The target is the cancer-related nucleoside-triphosphatase of Bdelloidea.

Target sequence: MICVGKTTLLRRACELFLQQEQNISCYGFYTEEIRGHNGSRIGFDVVTLDGNSRASLARINEYTTSRSSLLPRIGQYNVFVDEFESIALPLLTNIQTPCICFIDEIGKMELLSNKFKDLIQALIERPNLILIATIPIKPLGFVDKIRTRKDCHLITVTRDNRSGSTLRNELMAYIEKLTKNIA

Starting binder: MTILFVVRLSSYNSPAVERLLRWLRRFIPILLPLLEEDDEEAFDDEEEFDDDDDDDDDDWEYERRRRRSQ

This is the structural model for those sequences.
Amino acid sequence: MICVGKTTLLRRACELFLQQEQNISCYGFYTEEIRGHNGSRIGFDVVTLDGNSRASLARINEYTTSRSSLLPRIGQYNVFVDEFESIALPLLTNIQTPCICFIDEIGKMELLSNKFKDLIQALIERPNLILIATIPIKPLGFVDKIRTRKDCHLITVTRDNRSGSTLRNELMAYIEKLTKNIA
Amino acid sequence: MTILFVVRLSSYNSPAVERLLRWLRRFIPILLPLLEEDDEEAFDDEEEFDDDDDDDDDDWEYERRRRRSQ
Repeated sequence: MICVGKTTLLRRACELFLQQEQNISCYGFYTEEIRGHNGSRIGFDVVTLDGNSRASLARINEYTTSRSSLLPRIGQYNVFVDEFESIALPLLTNIQTPCICFIDEIGKMELLSNKFKDLIQALIERPNLILIATIPIKPLGFVDKIRTRKDCHLITVTRDNRSGSTLRNELMAYIEKLTKNIA
Repeated sequence: MTILFVVRLSSYNSPAVERLLRWLRRFIPILLPLLEEDDEEAFDDEEEFDDDDDDDDDDWEYERRRRRSQ
């Protein structure tokens, strides 16, 4: 199994930084691609940031052990909503602020859980909490509500802008704005 | 790839707010170089499982209609 992609990079950024900062709690999960021996993607797992807990999020039919006709589907994947909830809900319900929450991804599969939607909505109202999440490029209604909040900032990373100073300048301007609001 | 930041801070300056802002300032320089190292797979793989998703029997279509319930 080979884990590649942006999920791994966000996890690594969090891990590198937490080695330097011990007084802020960090919570969250990331998604890992699961690949067969031929390299084809057969599904996804969710893994807690500390790596100690893991659950299946989705699998193609050939790798689904439960009755697949009873599971919701996204594209070719059967989605194990109950398994996802067993990891995500306890993790994010018992947080202490100040904290950082990393979530990869608030996406189509995860949003099949209405309980997860409710949890995210509660999280973003908590004072002294930073949520950093990946979201899909394709618009989702639930995410559209979050992106319109005044305390929300989005960056879209492309091949053209991931190098150079554009993203850095945008994020630093956002941080300056936040600093002025409390200074 | 799209990254969402929701930063909810107390309305008053406090040690907690100062720590969170300091954390965020330090996080950005760590994150951005890693994005430059990311290869084309990260952007293409996310879109693959949606490109032929015409059997949208998922709750998302159902919820979207309900949320817009007219």

Every structure and every effect on binding described here comes from computation, not experiment.

Where does the V7I mutant stand against the starting binder in predicted binding? About level. In the binder's strand, isoleucine keeps valine's contacts with target Ile130, Tyr174 and Leu178 and its backbone hydrogen bond to Asp151. The extra carbon seems to add little, and the start remains the parent.

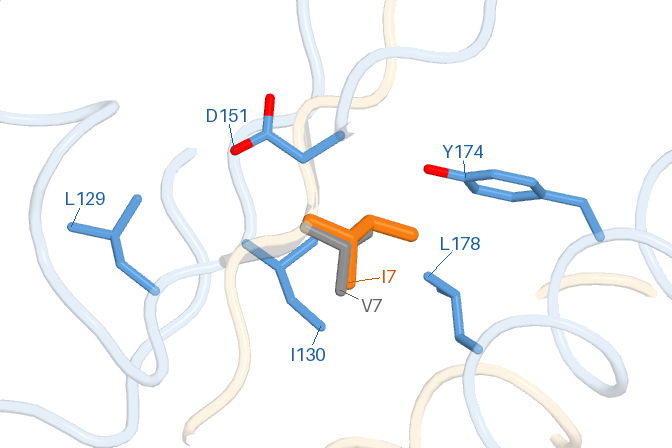
V7I beside target Ile130, Tyr174 and Leu178, with the old side chain gray, the new one orange and target residues blue. Each close-up shows one of several predicted models, with close polar atoms joined by dashes; only those that persist from model to model count as bonds in the text.

Is M1W predicted to help or hurt the interaction? Neither, really. Tryptophan trades methionine's contact with target Lys6 for Leu9 and Thr134, keeping the backbone bond to Val157. This strand end appears to tolerate bulk, but Met1 stays.

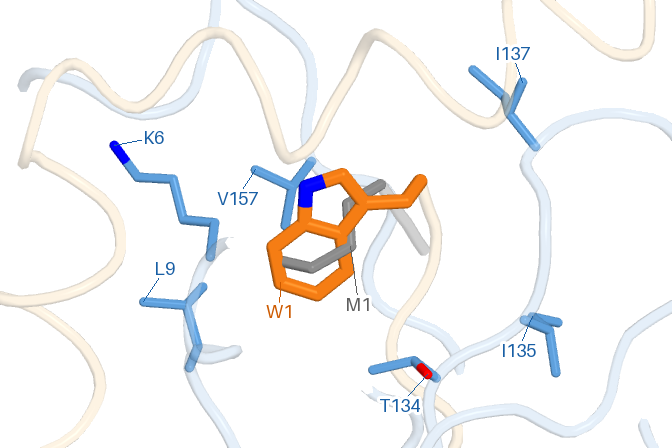
M1W near target Lys6, Leu9, Thr134 and Val157.

What is the computed verdict on W23A? A help, and this mutant becomes the parent. In the binder's first helix, tryptophan touches target Phe17, Glu21, Ile24, Ile100, Phe102 and Ile132, while alanine retains only Phe17 and Ile24. However, binder Leu20, Phe27 and Leu31 gain contacts, suggesting that the large ring keeps the helix from settling.

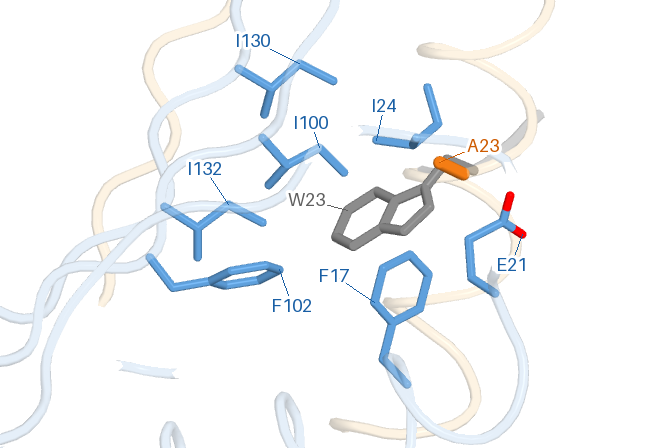
W23A among target Phe17, Ile24, Ile100 and Phe102.

Does the mutant with M1Y, A16V, L31T and E40D outperform the parent in predicted binding? No, it underperforms badly. Binder Asp40 gains a salt bridge to target Arg159, but the pose shifts: position 1 leaves target Leu9, binder Phe5 leaves Ile155, and binder Ser10 loses its bonds to Asn128. No single substitution can be blamed.

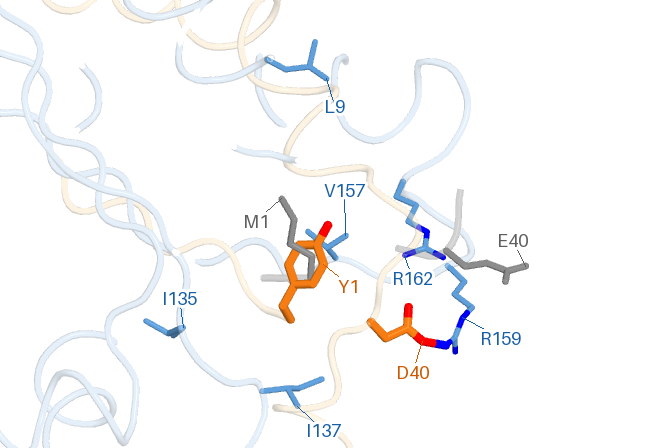
M1Y and E40D with target Leu9, Val157 and Arg159.

Is the R25M and E48Q mutant expected to bind worse? Yes, far worse. In the parent, binder Arg25 rests on target Ile175 and binder Glu48 grazes Arg41. Both charges go, and the mutant cannot be placed reliably, so its contacts offer no explanation.

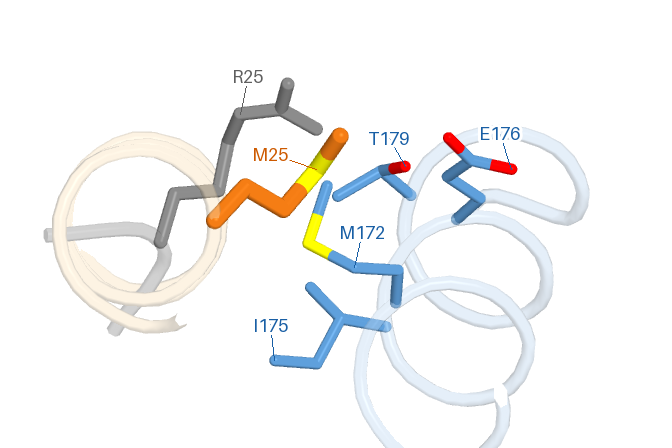
R25M near target Ile175, Glu176 and Thr179.

Where do V6L and A42E put predicted binding relative to the parent? Ahead, and both are carried forward. Binder Leu6 keeps target Ile124 and the backbone bond to Leu131, exchanging side-chain contacts with Leu131 and Cys152 for Asp151. Binder Glu42 hydrogen-bonds to the backbone of target Leu9, which alanine only brushes. Either substitution could supply the gain.

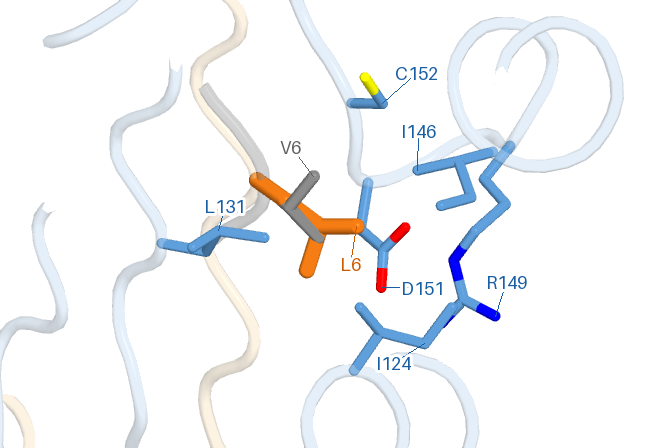
V6L among target Ile124, Leu131, Asp151 and Cys152.

Would L6T, V7L, R19W and E48I together help or hurt in the model? Hurt. Binder Leu7 keeps target Ile130 but loses Tyr174, Leu178 and the backbone bond to Asp151, and Ile48 cannot form glutamate's salt bridge to target Arg41. Position 7 may prefer the beta-branched shape of valine or isoleucine, though it does not change alone here.

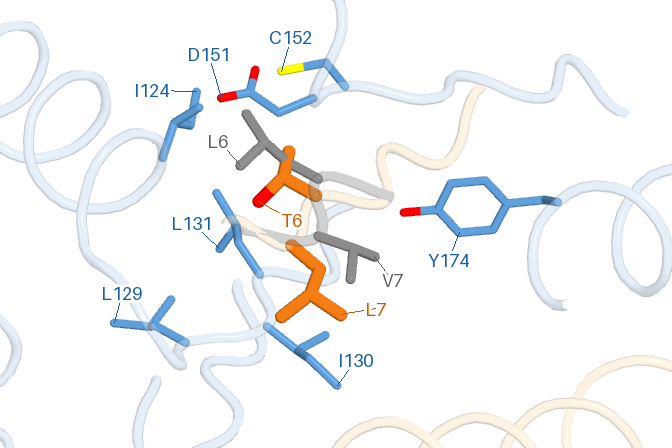
L6T and V7L with target Ile124, Ile130, Asp151 and Tyr174.

Are S10N, P29E and E46P a predicted help or hindrance? A help, giving a new parent. Binder Asn10 keeps serine's backbone bond to target Asn128, while Glu29 and Pro46 make no lasting contact. Removing a proline from the helix might steady it, but the contacts do not explain the gain.

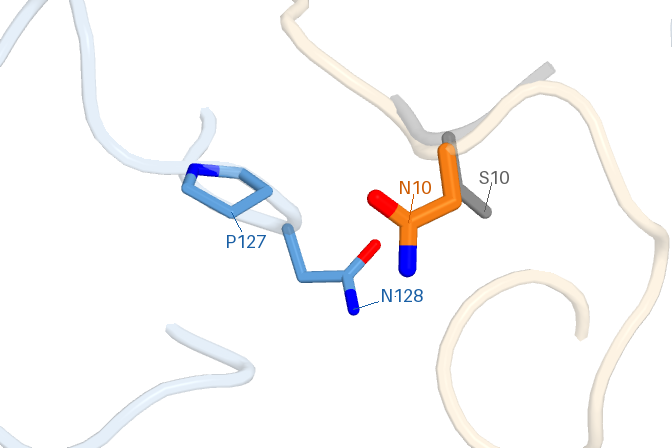
S10N beside target Pro127 and Asn128.

Is the mutant with L20Q, R25W, F27L and E42T predicted to outperform the parent? No, it underperforms. Binder Gln20 gains backbone partners in target Cys99 and Asn128 but leaves Ile130, and Leu27 no longer reaches target Leu10. Binder positions 25 and 42 lose salt bridges to target Glu176 and Arg12. Poorer nonpolar packing and lost charge pairs may both contribute.

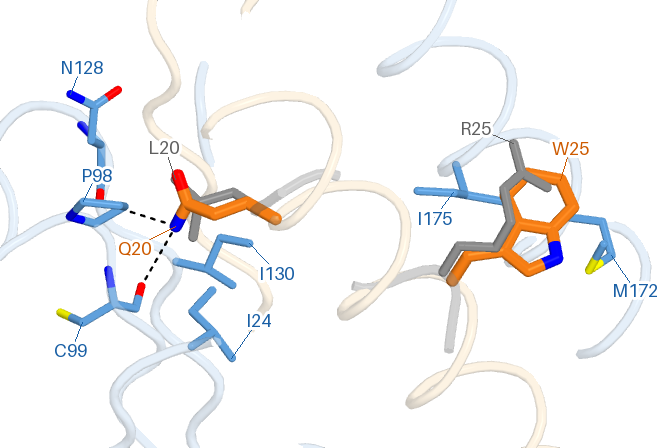
L20Q and R25W with target Cys99, Asn128, Ile130 and Ile175.

Is the mutant with T2L, D38A, D44K and F49Y expected to bind worse? No, about equally, so the parent stays. Binder Leu2 swaps threonine's hydrogen bond to target Thr156 for nonpolar contact and reaches Ile137. Binder Ala38 meets target Leu9, while Lys44 forfeits the salt bridge to Arg159. Gains and losses may cancel.

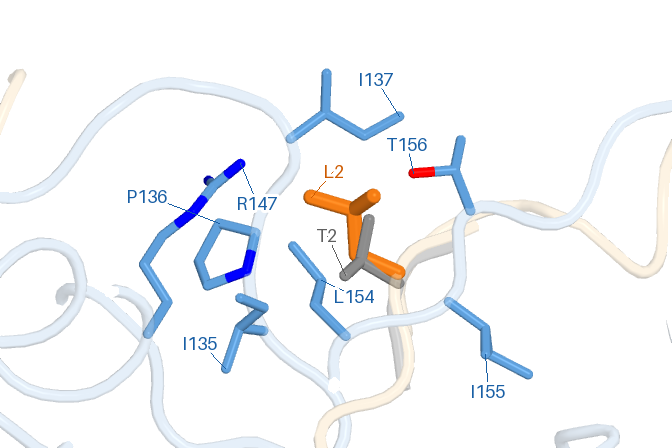
T2L near target Ile135, Ile137 and Thr156.

Where does the L4Q and E47S mutant stand in predicted binding? Behind the parent. Binder Leu4 sits among target Leu131, Ile135, Cys152 and Leu154. Glutamine leaves Leu131 and Cys152, and its backbone bond moves from Ala133 to Ile135 as the strand slips. Position 47 has no stable contact either way, so suspicion falls on the polar amide in a greasy site.

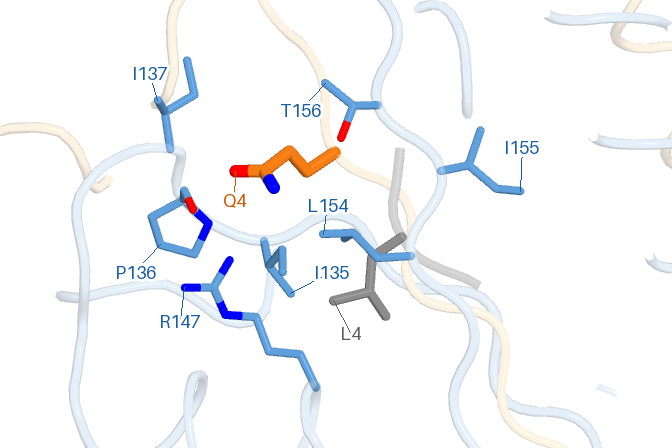
L4Q near target Ile135 and Leu154, with the old binder laid onto the new pose.

Would L4Q with L9P and S11P be expected to help or hurt? Hurt. Here binder Gln4 keeps the bond to target Ala133 but again loses Leu131. Binder position 9 moves from target Ile182 to Asp151, and neighboring binder Arg8 loses its backbone bonds to Asn128 and Leu129, perhaps because proline constrains the strand's exit.

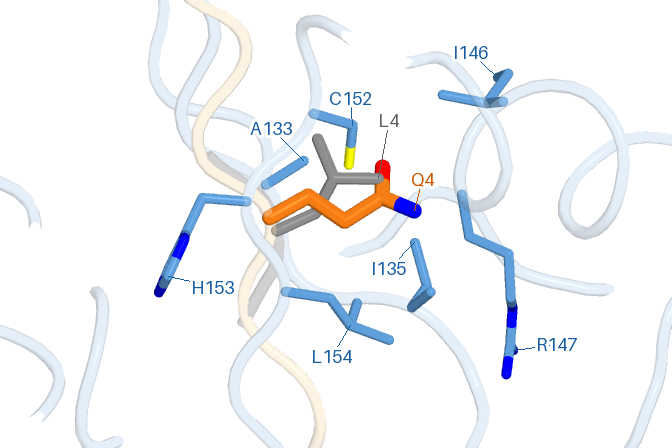
L4Q among target Ala133, Ile135, Cys152 and Leu154.

What is the predicted verdict on L4Q with F49Y? A hindrance. The strand slips again, with binder Gln4 bonding to target Ile135 and Pro136, while Tyr49 only skims the target. L4Q is never tested alone, but as the shared substitution in these losses it is the likely cause.

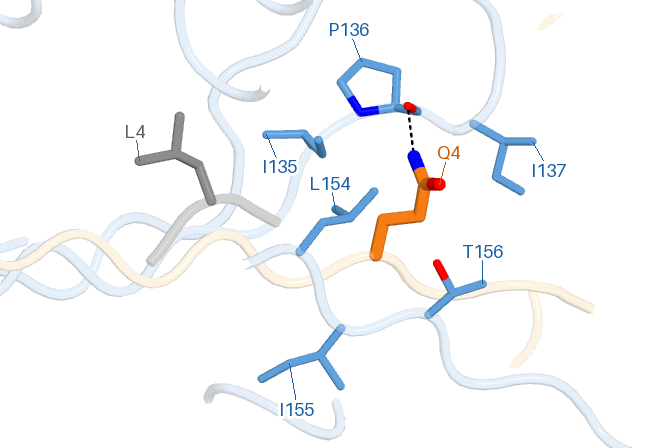
L4Q near target Ile135 and Pro136, with the old binder laid onto the new pose.

Does the E41F and D55E mutant outperform the parent in the model? No, they perform alike, and neither substitution is kept. Binder Phe41 exchanges glutamate's contacts with target Lys6 for Leu9, apparently an even trade, and Glu55 just brushes target Lys108.

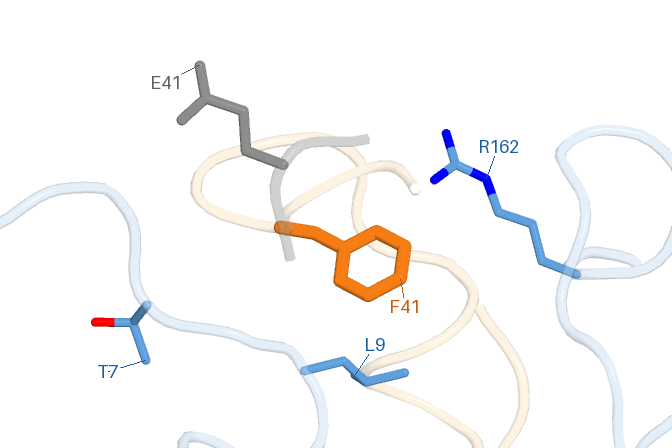
E41F near target Leu9 and Arg162, with the old binder laid onto the new pose.

Is the mutant with S11P, N13D, S14G and D54V predicted to bind worse? No, better, and it becomes the parent. Binder Asp13 hydrogen-bonds to target Asn128, whereas asparagine lies against Ile182. The other substituted residues make no persistent contact. A better-shaped turn between strand and helix is plausible, but no substitution is isolated.

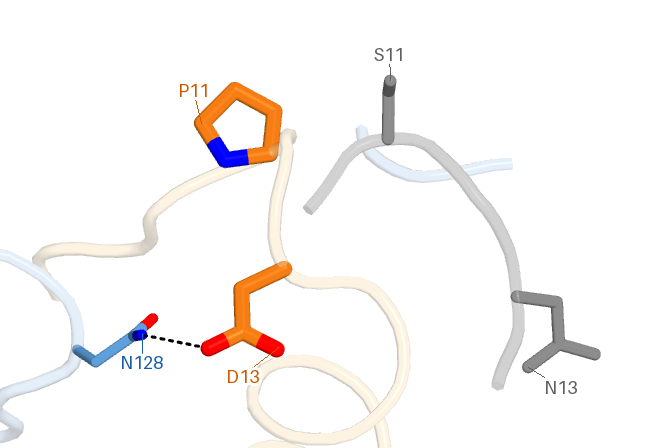
N13D and S11P near target Asn128, with the old binder laid onto the new pose.

Where do R8Y, N10Y, L32Q and D45Q leave predicted binding? Behind the parent. Binder Tyr8 loses arginine's salt bridge to target Asp151 and its bonds to the Ile124 and Glu125 backbone. Binder Tyr10 lets go of target Asn128, and Gln32 of Leu171 and Met172. Any of these losses could matter.

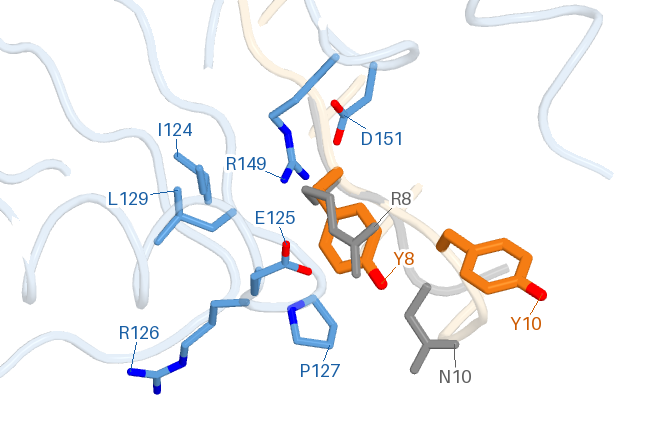
R8Y and N10Y with target Glu125, Pro127 and Asp151.

Are E18R and L35I expected to help or hurt? Neither, really, so the parent stays. Binder position 18 makes no sustained contact with either charge, and Ile35 keeps leucine's nonpolar partners, target Leu9, Val157 and Leu167.

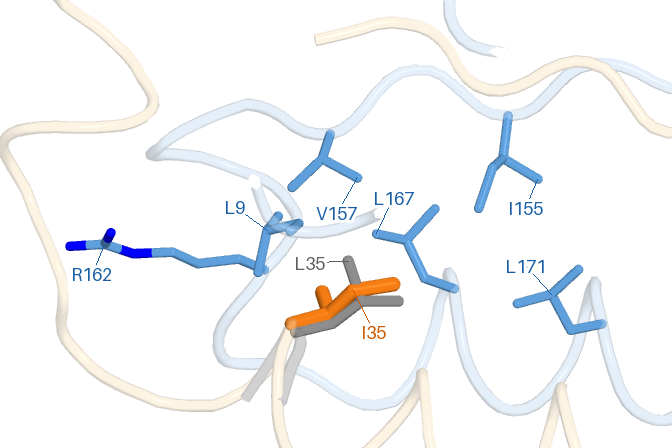
L35I among target Leu9, Val157 and Leu167.

The best design overall carries V6L, S10N, S11P, N13D, S14G, W23A, P29E, A42E, E46P and D54V. It is predicted to bind far better than the start, with a confidently modelled interface.

Final binder: MTILFLVRLNPYDGPAVERLLRALRRFIEILLPLLEEDDEEEFDDPEEFDDDDVDDDDDWEYERRRRRSQ

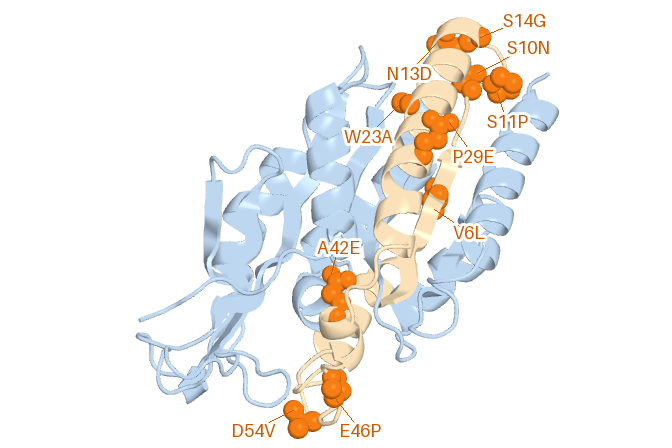
The whole final complex, with the target pale blue, the binder pale orange and side chains that differ from the start as orange spheres.

The predictions favor a binder whose first eight residues form a strand, hydrogen-bonded between the target segments Asn128 to Ile135 and Asp151 to Val157. Its core is nonpolar, with Leu4, Phe5, Leu6 and valine or isoleucine at position 7. Binder Arg8 closes the strand by pairing with target Asp151, and binder Asn10 and Asp13 hold target Asn128.

Along the first helix, the favored design uses hydrophobic Leu20, Phe27, Leu32 and leucine or isoleucine at 35, with small alanine at 23, the only gain traced to a single substitution. Binder Arg25 pairs with target Glu176, and the binder's acidic stretch from 36 to 41 meets target Lys6, Arg12, Arg159 and Arg168.

The predictions argue against tryptophan at binder position 23 and glutamine at 4. Less certainly, since these changes come in groups, they disfavor polar replacements for the other core residues and the removal of Arg8, Arg25 or Glu48.